Computed effects of edits to an antibody Fv against a Halogeometricum protein

The target was a halobacterial output domain-containing protein from Halogeometricum.

Target sequence: MLPASIVSLVAELENVGVTEIPPLASAIDPDALVTLFDKPNASPSVLEFDYAGYRIVIKGDGNVHALEASPVELCNAD

Starting Fv, numbered sequentially along each chain: VH: EVQLLESGGGLVQPGGSLRLSCAASGFDIIWRSVNWVRQAPGKGLEWVSSIAPYKGSTYYADSLKGRFTISRDNSKNTLYLQMNSLRAEDTAVYYCARKFMGTLGIWGQGTLVTVSS VL: QSVLTQPPSASGTPGQRVTISCTGTSSNIGGGKPVSWYQQLPGTAPKLLIYGNSLRLSGVPNRFSGSKSGTSASLAISGLRSEDFADYYCGTWDKTLGHTVFGGGTRLEIK

The two are predicted to dock like this:
Amino acid sequence: MLPASIVSLVAELENVGVTEIPPLASAIDPDALVTLFDKPNASPSVLEFDYAGYRIVIKGDGNVHALEASPVELCNAD
Amino acid sequence: EVQLLESGGGLVQPGGSLRLSCAASGFDIIWRSVNWVRQAPGKGLEWVSSIAPYKGSTYYADSLKGRFTISRDNSKNTLYLQMNSLRAEDTAVYYCARKFMGTLGIWGQGTLVTVSS
Amino acid sequence: QSVLTQPPSASGTPGQRVTISCTGTSSNIGGGKPVSWYQQLPGTAPKLLIYGNSLRLSGVPNRFSGSKSGTSASLAISGLRSEDFADYYCGTWDKTLGHTVFGGGTRLEIK
Repeated sequence: MLPASIVSLVAELENVGVTEIPPLASAIDPDALVTLFDKPNASPSVLEFDYAGYRIVIKGDGNVHALEASPVELCNAD
Repeated sequence: EVQLLESGGGLVQPGGSLRLSCAASGFDIIWRSVNWVRQAPGKGLEWVSSIAPYKGSTYYADSLKGRFTISRDNSKNTLYLQMNSLRAEDTAVYYCARKFMGTLGIWGQGTLVTVSS
Repeated sequence: QSVLTQPPSASGTPGQRVTISCTGTSSNIGGGKPVSWYQQLPGTAPKLLIYGNSLRLSGVPNRFSGSKSGTSASLAISGLRSEDFADYYCGTWDKTLGHTVFGGGTRLEIK
């Protein structure tokens, strides 16, 4: 289930239980999210939103990624 | 840019207390697991303590025997380590380190704690 | 005793390739927990090189590479340079201990 996958990904990245991170509903309506990706032909090519300090990216195939800026981005300019 | 800066280290006598600070910038400390890791002179890295994101559950190495307390002040974006009943074996450089993509990826430069008579 | 086992030292000459091993258990590396690698230059803080077993942090040269198999992980450094003289640590999550664990470190000598 897509909402549970998002919550589990963030919990795994922080190595904590799912009850120790904010509920997904605080960032996006989980029911709306399920409806949006329910039909492959009608799914967006990408959806992005912020959750628990991560940028969540969901591809049209339902694959979920969590992103944040690299810690050395300013050092790369040198 | 994401940075961590430790402070509060120094020379302290055995049995004494010291409070370390770790000032975070470039992110809100409430959203990430932040950890203390120490390194005794000439030795390896040893995990000390962590505080979970959001609700802030705290965890400690068994070797500390309840002598240390990790905390954070979200309004100051700062992590703390209160160290009590200090012993010579607590002499180390203390680093704060933050989770980055599942690992402790962002480190401060460390603060030295010396426990000696 | 470190939870993850690394050789205490490694050496090579400029231009050579060296590998540094990191051996864990079923509660960490063998349990599917991703491995990170850190470089610690003399007198400095540890710096993340590799996360997620094999992903290089932005700015890390591609001559550094990581891999994982079974309960072990490896950091390979090709084209050795004098500035690669450092201590190298592996790290990962341990499910049983409930926290991050590290290897004992490997001192890499050039020459």

All structures and binding changes described here were predicted by computation, not measured in the laboratory.

The first variant changed heavy-chain Tyr54 to Trp in CDR-H2 and was predicted to bind better than the starting design. Tyrosine had packed against target Glu20, Ile21 and Pro22, and tryptophan extended this contact to Pro23. Proline rings stack well on aromatic faces, so the larger indole probably covered this stretch more fully. Elsewhere, heavy-chain Phe100 moved from target Ser70 and Pro71 to Val72, and heavy-chain Met101 lost a backbone hydrogen bond to target Glu68. This variant became the reference, the best design so far, on which further edits were made and against which they were judged.

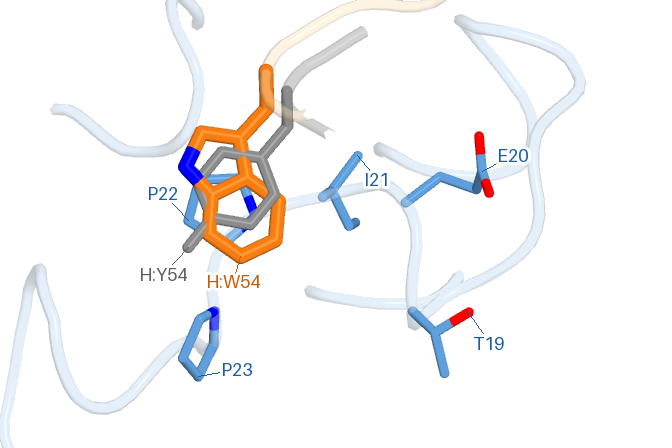
Heavy-chain Tyr54 to Trp near target Thr19 to Pro23, with the old side chain gray, the new one orange and target residues blue. These views use one predicted model apiece and draw its polar contacts as dashes; the text goes by what most predictions agree on, which may be fewer bonds.

Changing heavy-chain Arg98 to Pro, at the base of CDR-H3, was predicted to be severely damaging. Arginine had formed a salt bridge with target Glu68, and without it the complex could not be modelled reliably. Proline has no charge and restricts the backbone, so it may also have distorted the loop.

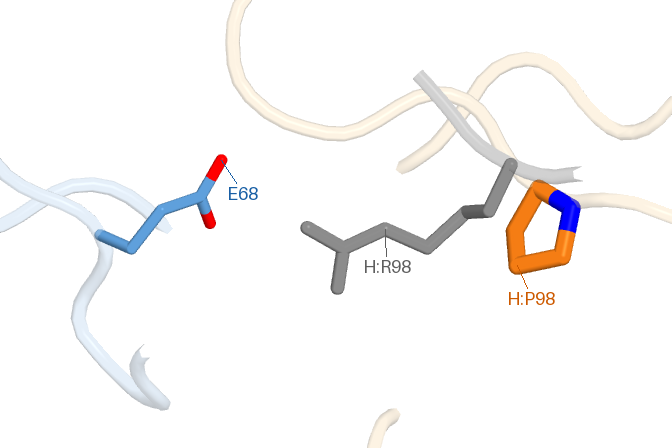
Heavy-chain Arg98 to Pro, shown with target Glu68.

A variant combining heavy-chain Ser33 to Asp in CDR-H1 with heavy-chain Ile106 to His in CDR-H3 ranked worse. Asp33 kept the backbone hydrogen bond to target Glu14, but brought a negative charge near that acidic residue. His106 did not maintain the isoleucine's packing on target Val72, heavy-chain Phe100 also left that valine, and the binding pose shifted. Either charge repulsion or lost hydrophobic contact could have been responsible.

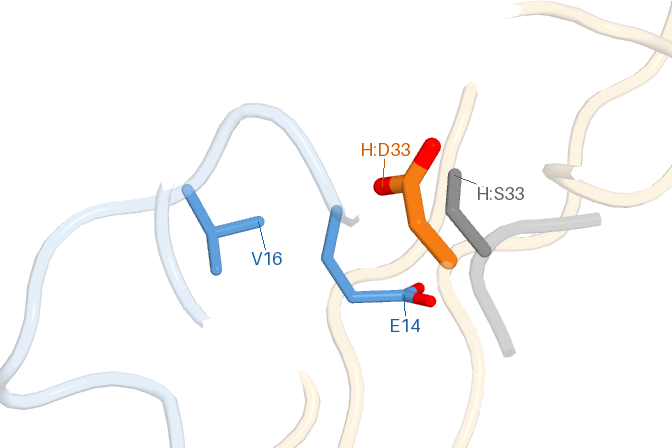
Heavy-chain Ser33 to Asp, shown with target Glu14 and Val16.

The edit of heavy-chain Ser57 to Thr in CDR-H2 was predicted to be tolerated, with essentially no change in rank. Serine had hydrogen-bonded to target Glu20, whereas threonine only grazed it, suggesting that the bond contributed little. The edit was not kept.

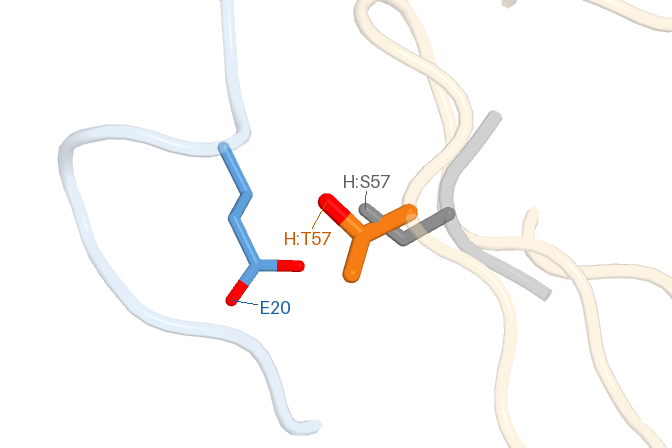
Heavy-chain Ser57 to Thr, shown with target Glu20.

With heavy-chain Phe100 changed to Thr in CDR-H3, the design underperformed by a wide margin in silico. The phenyl ring had lain against target Glu68 and Val72. Threonine instead hydrogen-bonded to Glu68, and heavy-chain Met101 regained its backbone bond to the same residue, while heavy-chain Lys55 and Lys99 lost bonds to the backbone of target Thr19 and Glu14, respectively. The new polar contacts apparently could not replace a broad nonpolar surface.

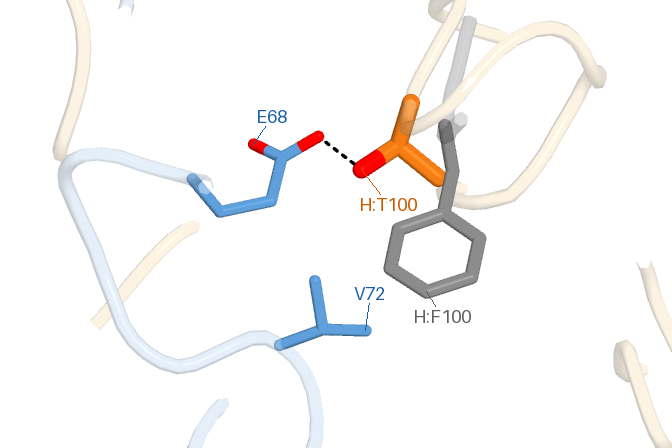
Heavy-chain Phe100 to Thr, shown with target Glu68 and Val72.

Changing heavy-chain Ser33 to Lys was predicted to be advantageous. The backbone hydrogen bond to target Glu14 persisted, and the longer side chain packed on target Glu14 and Val16 and hydrogen-bonded to the backbone of Asn15. Its reach probably helped, as may its positive charge on this acidic surface, although no salt bridge appeared. Neighboring heavy-chain Arg32 gained packing on target Glu14 and exchanged a hydrogen bond to the backbone of target Gly53 for one to target Tyr54. Heavy-chain Pro53 and Trp54 lost packing on target Glu14 and Glu20, respectively. The variant became the reference, carrying Trp54 and Lys33.

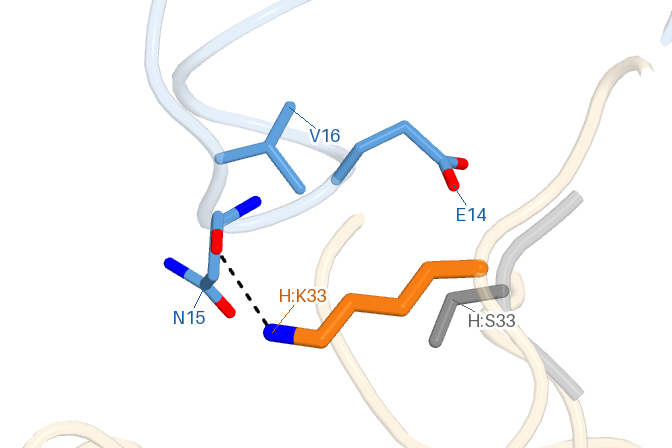
Heavy-chain Ser33 to Lys, shown with target Glu14, Asn15 and Val16.

The variant with heavy-chain Trp54 changed to Ile ranked far worse. Tryptophan had spanned target Ile21, Pro22 and Pro23, but isoleucine packed only on Pro22. Together with the tyrosine result, this suggested that the site rewarded a wide aromatic face more than hydrophobicity alone.

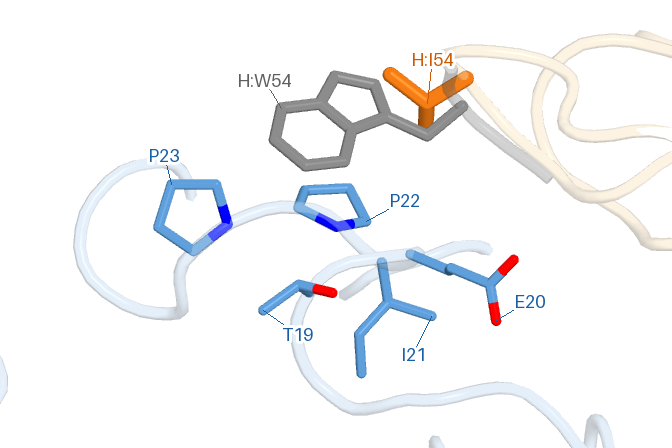
Heavy-chain Trp54 to Ile, shown with target Thr19 to Pro23.

Heavy-chain Pro53 to Thr in CDR-H2, together with heavy-chain Arg98 to Lys, was predicted to be very harmful. Proline had made only glancing contact with target Glu14, Val16, Glu20 and Ile21. Threonine packed on Glu14, and lysine preserved the salt bridge to target Glu68. Heavy-chain Arg32 lost its packing on target Glu14 and its hydrogen bond to target Tyr54, but other contacts formed. The contacts did not explain so large a drop, and neither edit could be singled out.

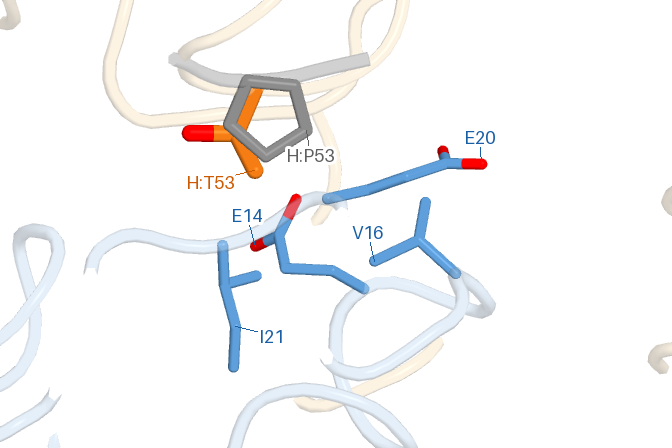
Heavy-chain Pro53 to Thr, shown with target Glu14, Val16, Glu20 and Ile21.

Pairing heavy-chain Pro53 to His with heavy-chain Phe100 to Asn gave a variant predicted to bind much worse. No dependable model of the complex emerged. Asparagine removed the ring that had packed on target Glu68 and Val72, as threonine had done earlier, and histidine may have been too bulky for the proline's place. Their separate effects remained unknown.

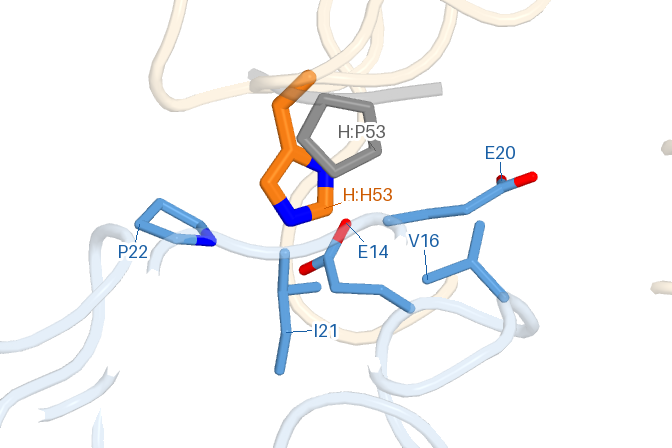
Heavy-chain Pro53 to His, shown with target Glu14, Val16 and Glu20 to Pro22.

Changing heavy-chain Arg32 to Trp in CDR-H1 was predicted to be highly damaging. Arginine had formed salt bridges with both target Glu14 and Glu68, packed on Glu14 and target Tyr54, and hydrogen-bonded to that tyrosine. With tryptophan, the placement of the antibody became uncertain. A rigid, neutral ring system was presumably a poor substitute for a flexible cation between two carboxylates.

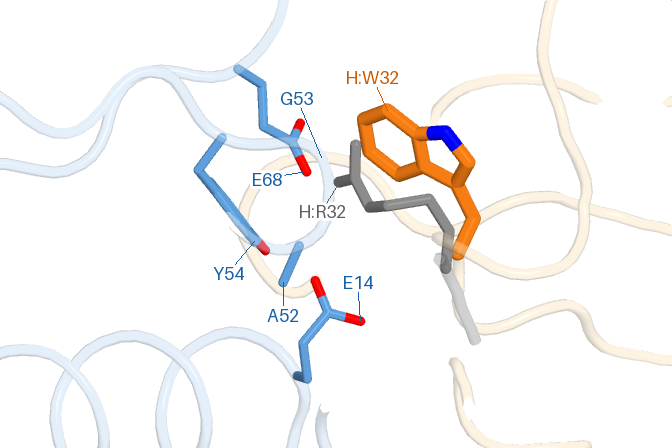
Heavy-chain Arg32 to Trp, shown with target Glu14, Ala52, Gly53, Tyr54 and Glu68.

The edit of heavy-chain Arg32 to Ile also ranked far worse. Isoleucine could supply neither the salt bridges nor the side-chain hydrogen bond, and again no credible pose was obtained. Because this smaller residue fared poorly too, excess bulk was unlikely to be the whole explanation at this position.

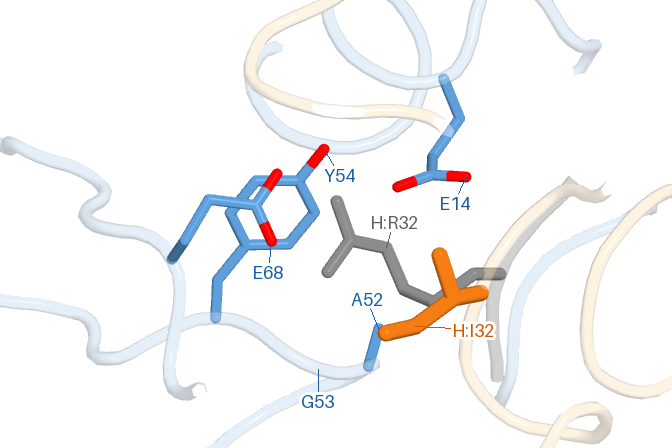
Heavy-chain Arg32 to Ile, shown with target Glu14, Ala52, Gly53, Tyr54 and Glu68.

A variant with heavy-chain Lys99 changed to Ile in CDR-H3 and light-chain Trp93 changed to Tyr in CDR-L3 outperformed the reference in silico. Lysine had packed on target Glu14 and Asn15 and hydrogen-bonded to Asn15, while isoleucine kept only the packing on Glu14. Tyr93 rested against target Asn15, as tryptophan had. Nearby, heavy-chain Met101 gained packing on target Leu13, and heavy-chain Gly102 formed a backbone-to-backbone hydrogen bond with it. A closer fit of CDR-H3 against this helical residue may have accounted for the gain, although neither edit was tested alone. Both were carried into the new reference.

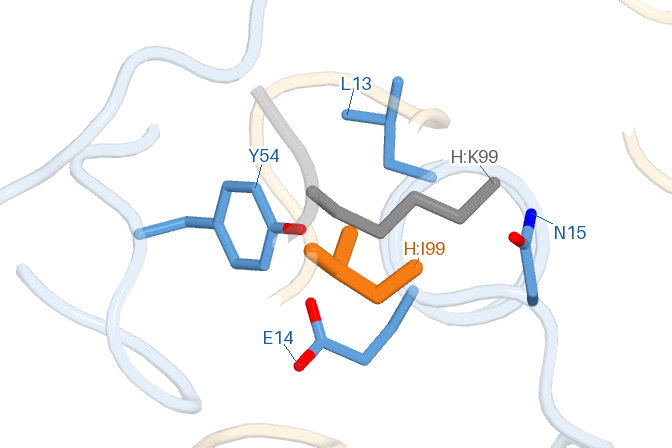
Heavy-chain Lys99 to Ile, shown with target Leu13, Glu14, Asn15 and Tyr54.

Changing heavy-chain Arg32 to Tyr was predicted to be harmful. Tyrosine packed on target Glu14, Gly53 and Tyr54 and hydrogen-bonded to the Gly53 backbone, but both salt bridges were gone. Heavy-chain Gly26 also lost a backbone bond to target Ser70, and heavy-chain Lys33 lost packing on target Glu14. All three replacements of Arg32 were uncharged, which pointed to its pairing with the two glutamates as the likely advantage.

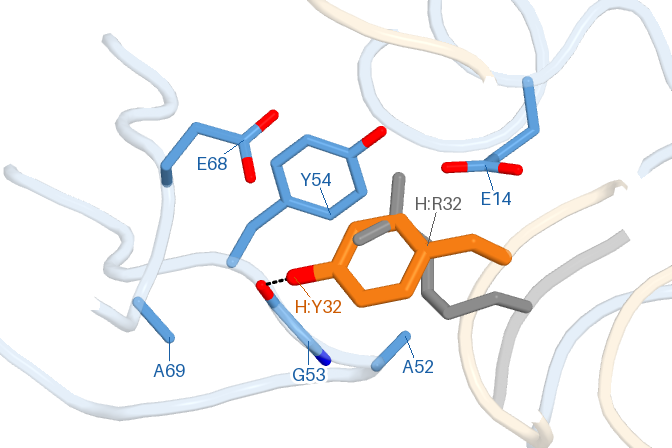
Heavy-chain Arg32 to Tyr, shown with target Glu14, Ala52 to Tyr54, Glu68 and Ala69.

With heavy-chain Arg98 changed to His, the design was predicted to bind worse. Histidine, shorter and mostly neutral, lost the salt bridge to target Glu68 and made no consistent contact with the target. Heavy-chain Arg32 and Lys33 also stopped packing on target Glu14. Length and charge both seemed useful here, though the lysine-containing variant had shown that keeping the bridge did not guarantee a good rank.

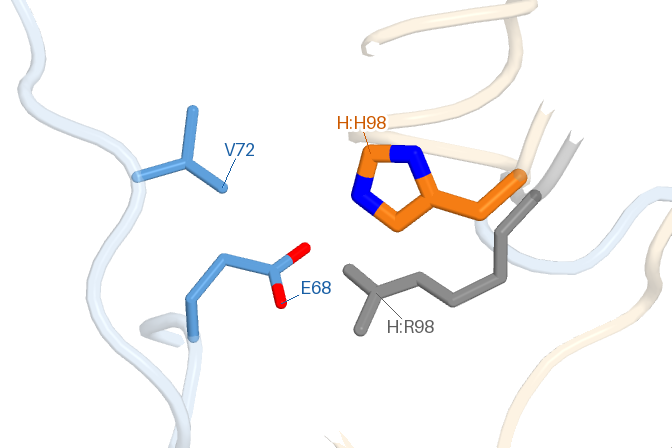
Heavy-chain Arg98 to His, shown with target Glu68 and Val72.

The combination of heavy-chain Pro53 to Gly and heavy-chain Met101 to Gly underperformed in silico. In this reference, proline had packed on target Glu14, and methionine on target Leu13 and Glu68. Gly53 made no lasting contact, and Gly101 only brushed Leu13. The pose shifted, and heavy-chain Lys33 came away from target Glu14 and Val16, although heavy-chain Lys55 and Ser57 regained hydrogen bonds to target Thr19 and Glu20, respectively. Lost packing or greater flexibility in either loop could have caused the decline.

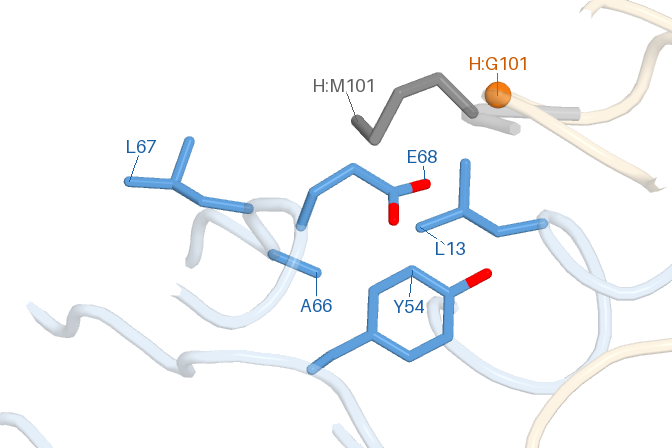
Heavy-chain Met101 to Gly, shown with target Leu13, Tyr54 and Ala66 to Glu68.

The edit of light-chain Leu57 to Pro in CDR-L2 was predicted to be harmless, leaving the rank about the same. Leucine had no stable target contact in the reference, whereas proline packed on target Leu74. This contact near the end of the target chain apparently added little, and the edit was not retained.

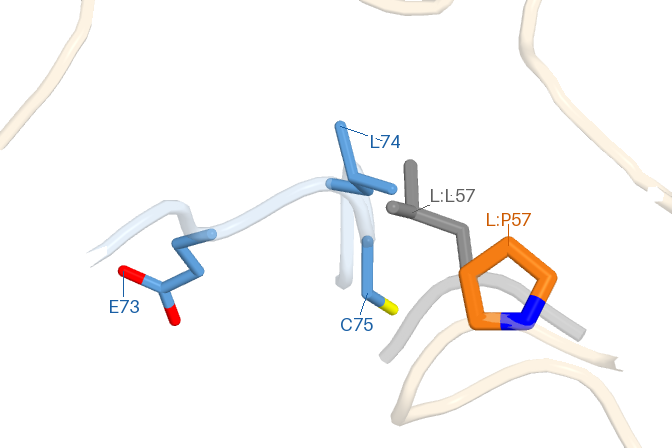
Light-chain Leu57 to Pro, shown with target Glu73, Leu74 and Cys75.

The best design overall carried heavy-chain Ser33 to Lys, Tyr54 to Trp and Lys99 to Ile, together with light-chain Trp93 to Tyr. It ranked far better than the starting design, and its interface was predicted with confidence.

Final sequence: VH: EVQLLESGGGLVQPGGSLRLSCAASGFDIIWRKVNWVRQAPGKGLEWVSSIAPWKGSTYYADSLKGRFTISRDNSKNTLYLQMNSLRAEDTAVYYCARIFMGTLGIWGQGTLVTVSS VL: QSVLTQPPSASGTPGQRVTISCTGTSSNIGGGKPVSWYQQLPGTAPKLLIYGNSLRLSGVPNRFSGSKSGTSASLAISGLRSEDFADYYCGTYDKTLGHTVFGGGTRLEIK

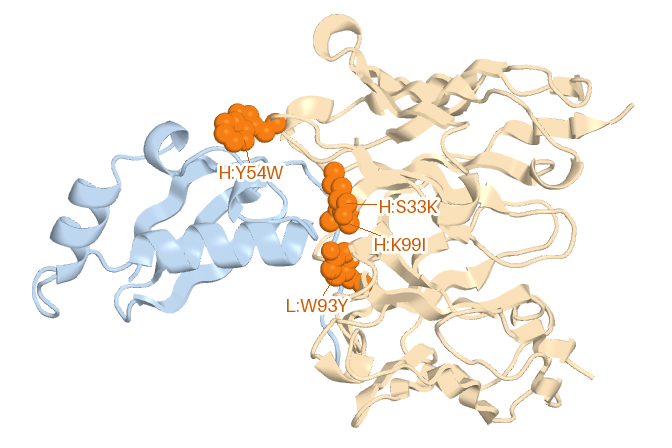
The final complex, with the target pale blue, the binder pale orange and side chains that differ from the start shown as orange spheres.

Overall, the predictions favored an interface carried mainly by the heavy chain, with long cationic side chains at its acidic center. Heavy-chain Arg32 bridged target Glu14 and Glu68, Arg98 also paired with Glu68, and Lys33 reached along target Glu14 to Val16. Around this center they favored broad packing surfaces: heavy-chain Trp54 over target Ile21 to Pro23, and Phe100 against target Glu68 and Val72. Positive charge was not needed everywhere, since heavy-chain Ile99 with light-chain Tyr93 was preferred, accompanied by contacts from heavy-chain Met101 and Gly102 to target Leu13. Heavy-chain position 57 and light-chain position 57 each tolerated the one substitution tried.

The predictions argued against uncharged replacements at heavy-chain positions 32 and 98, a smaller aliphatic residue at 54 and a small polar one at 100. They also disfavored variants that replaced heavy-chain Pro53, removed the Met101 side chain or put an acid at position 33, although each of those edits was seen only alongside another.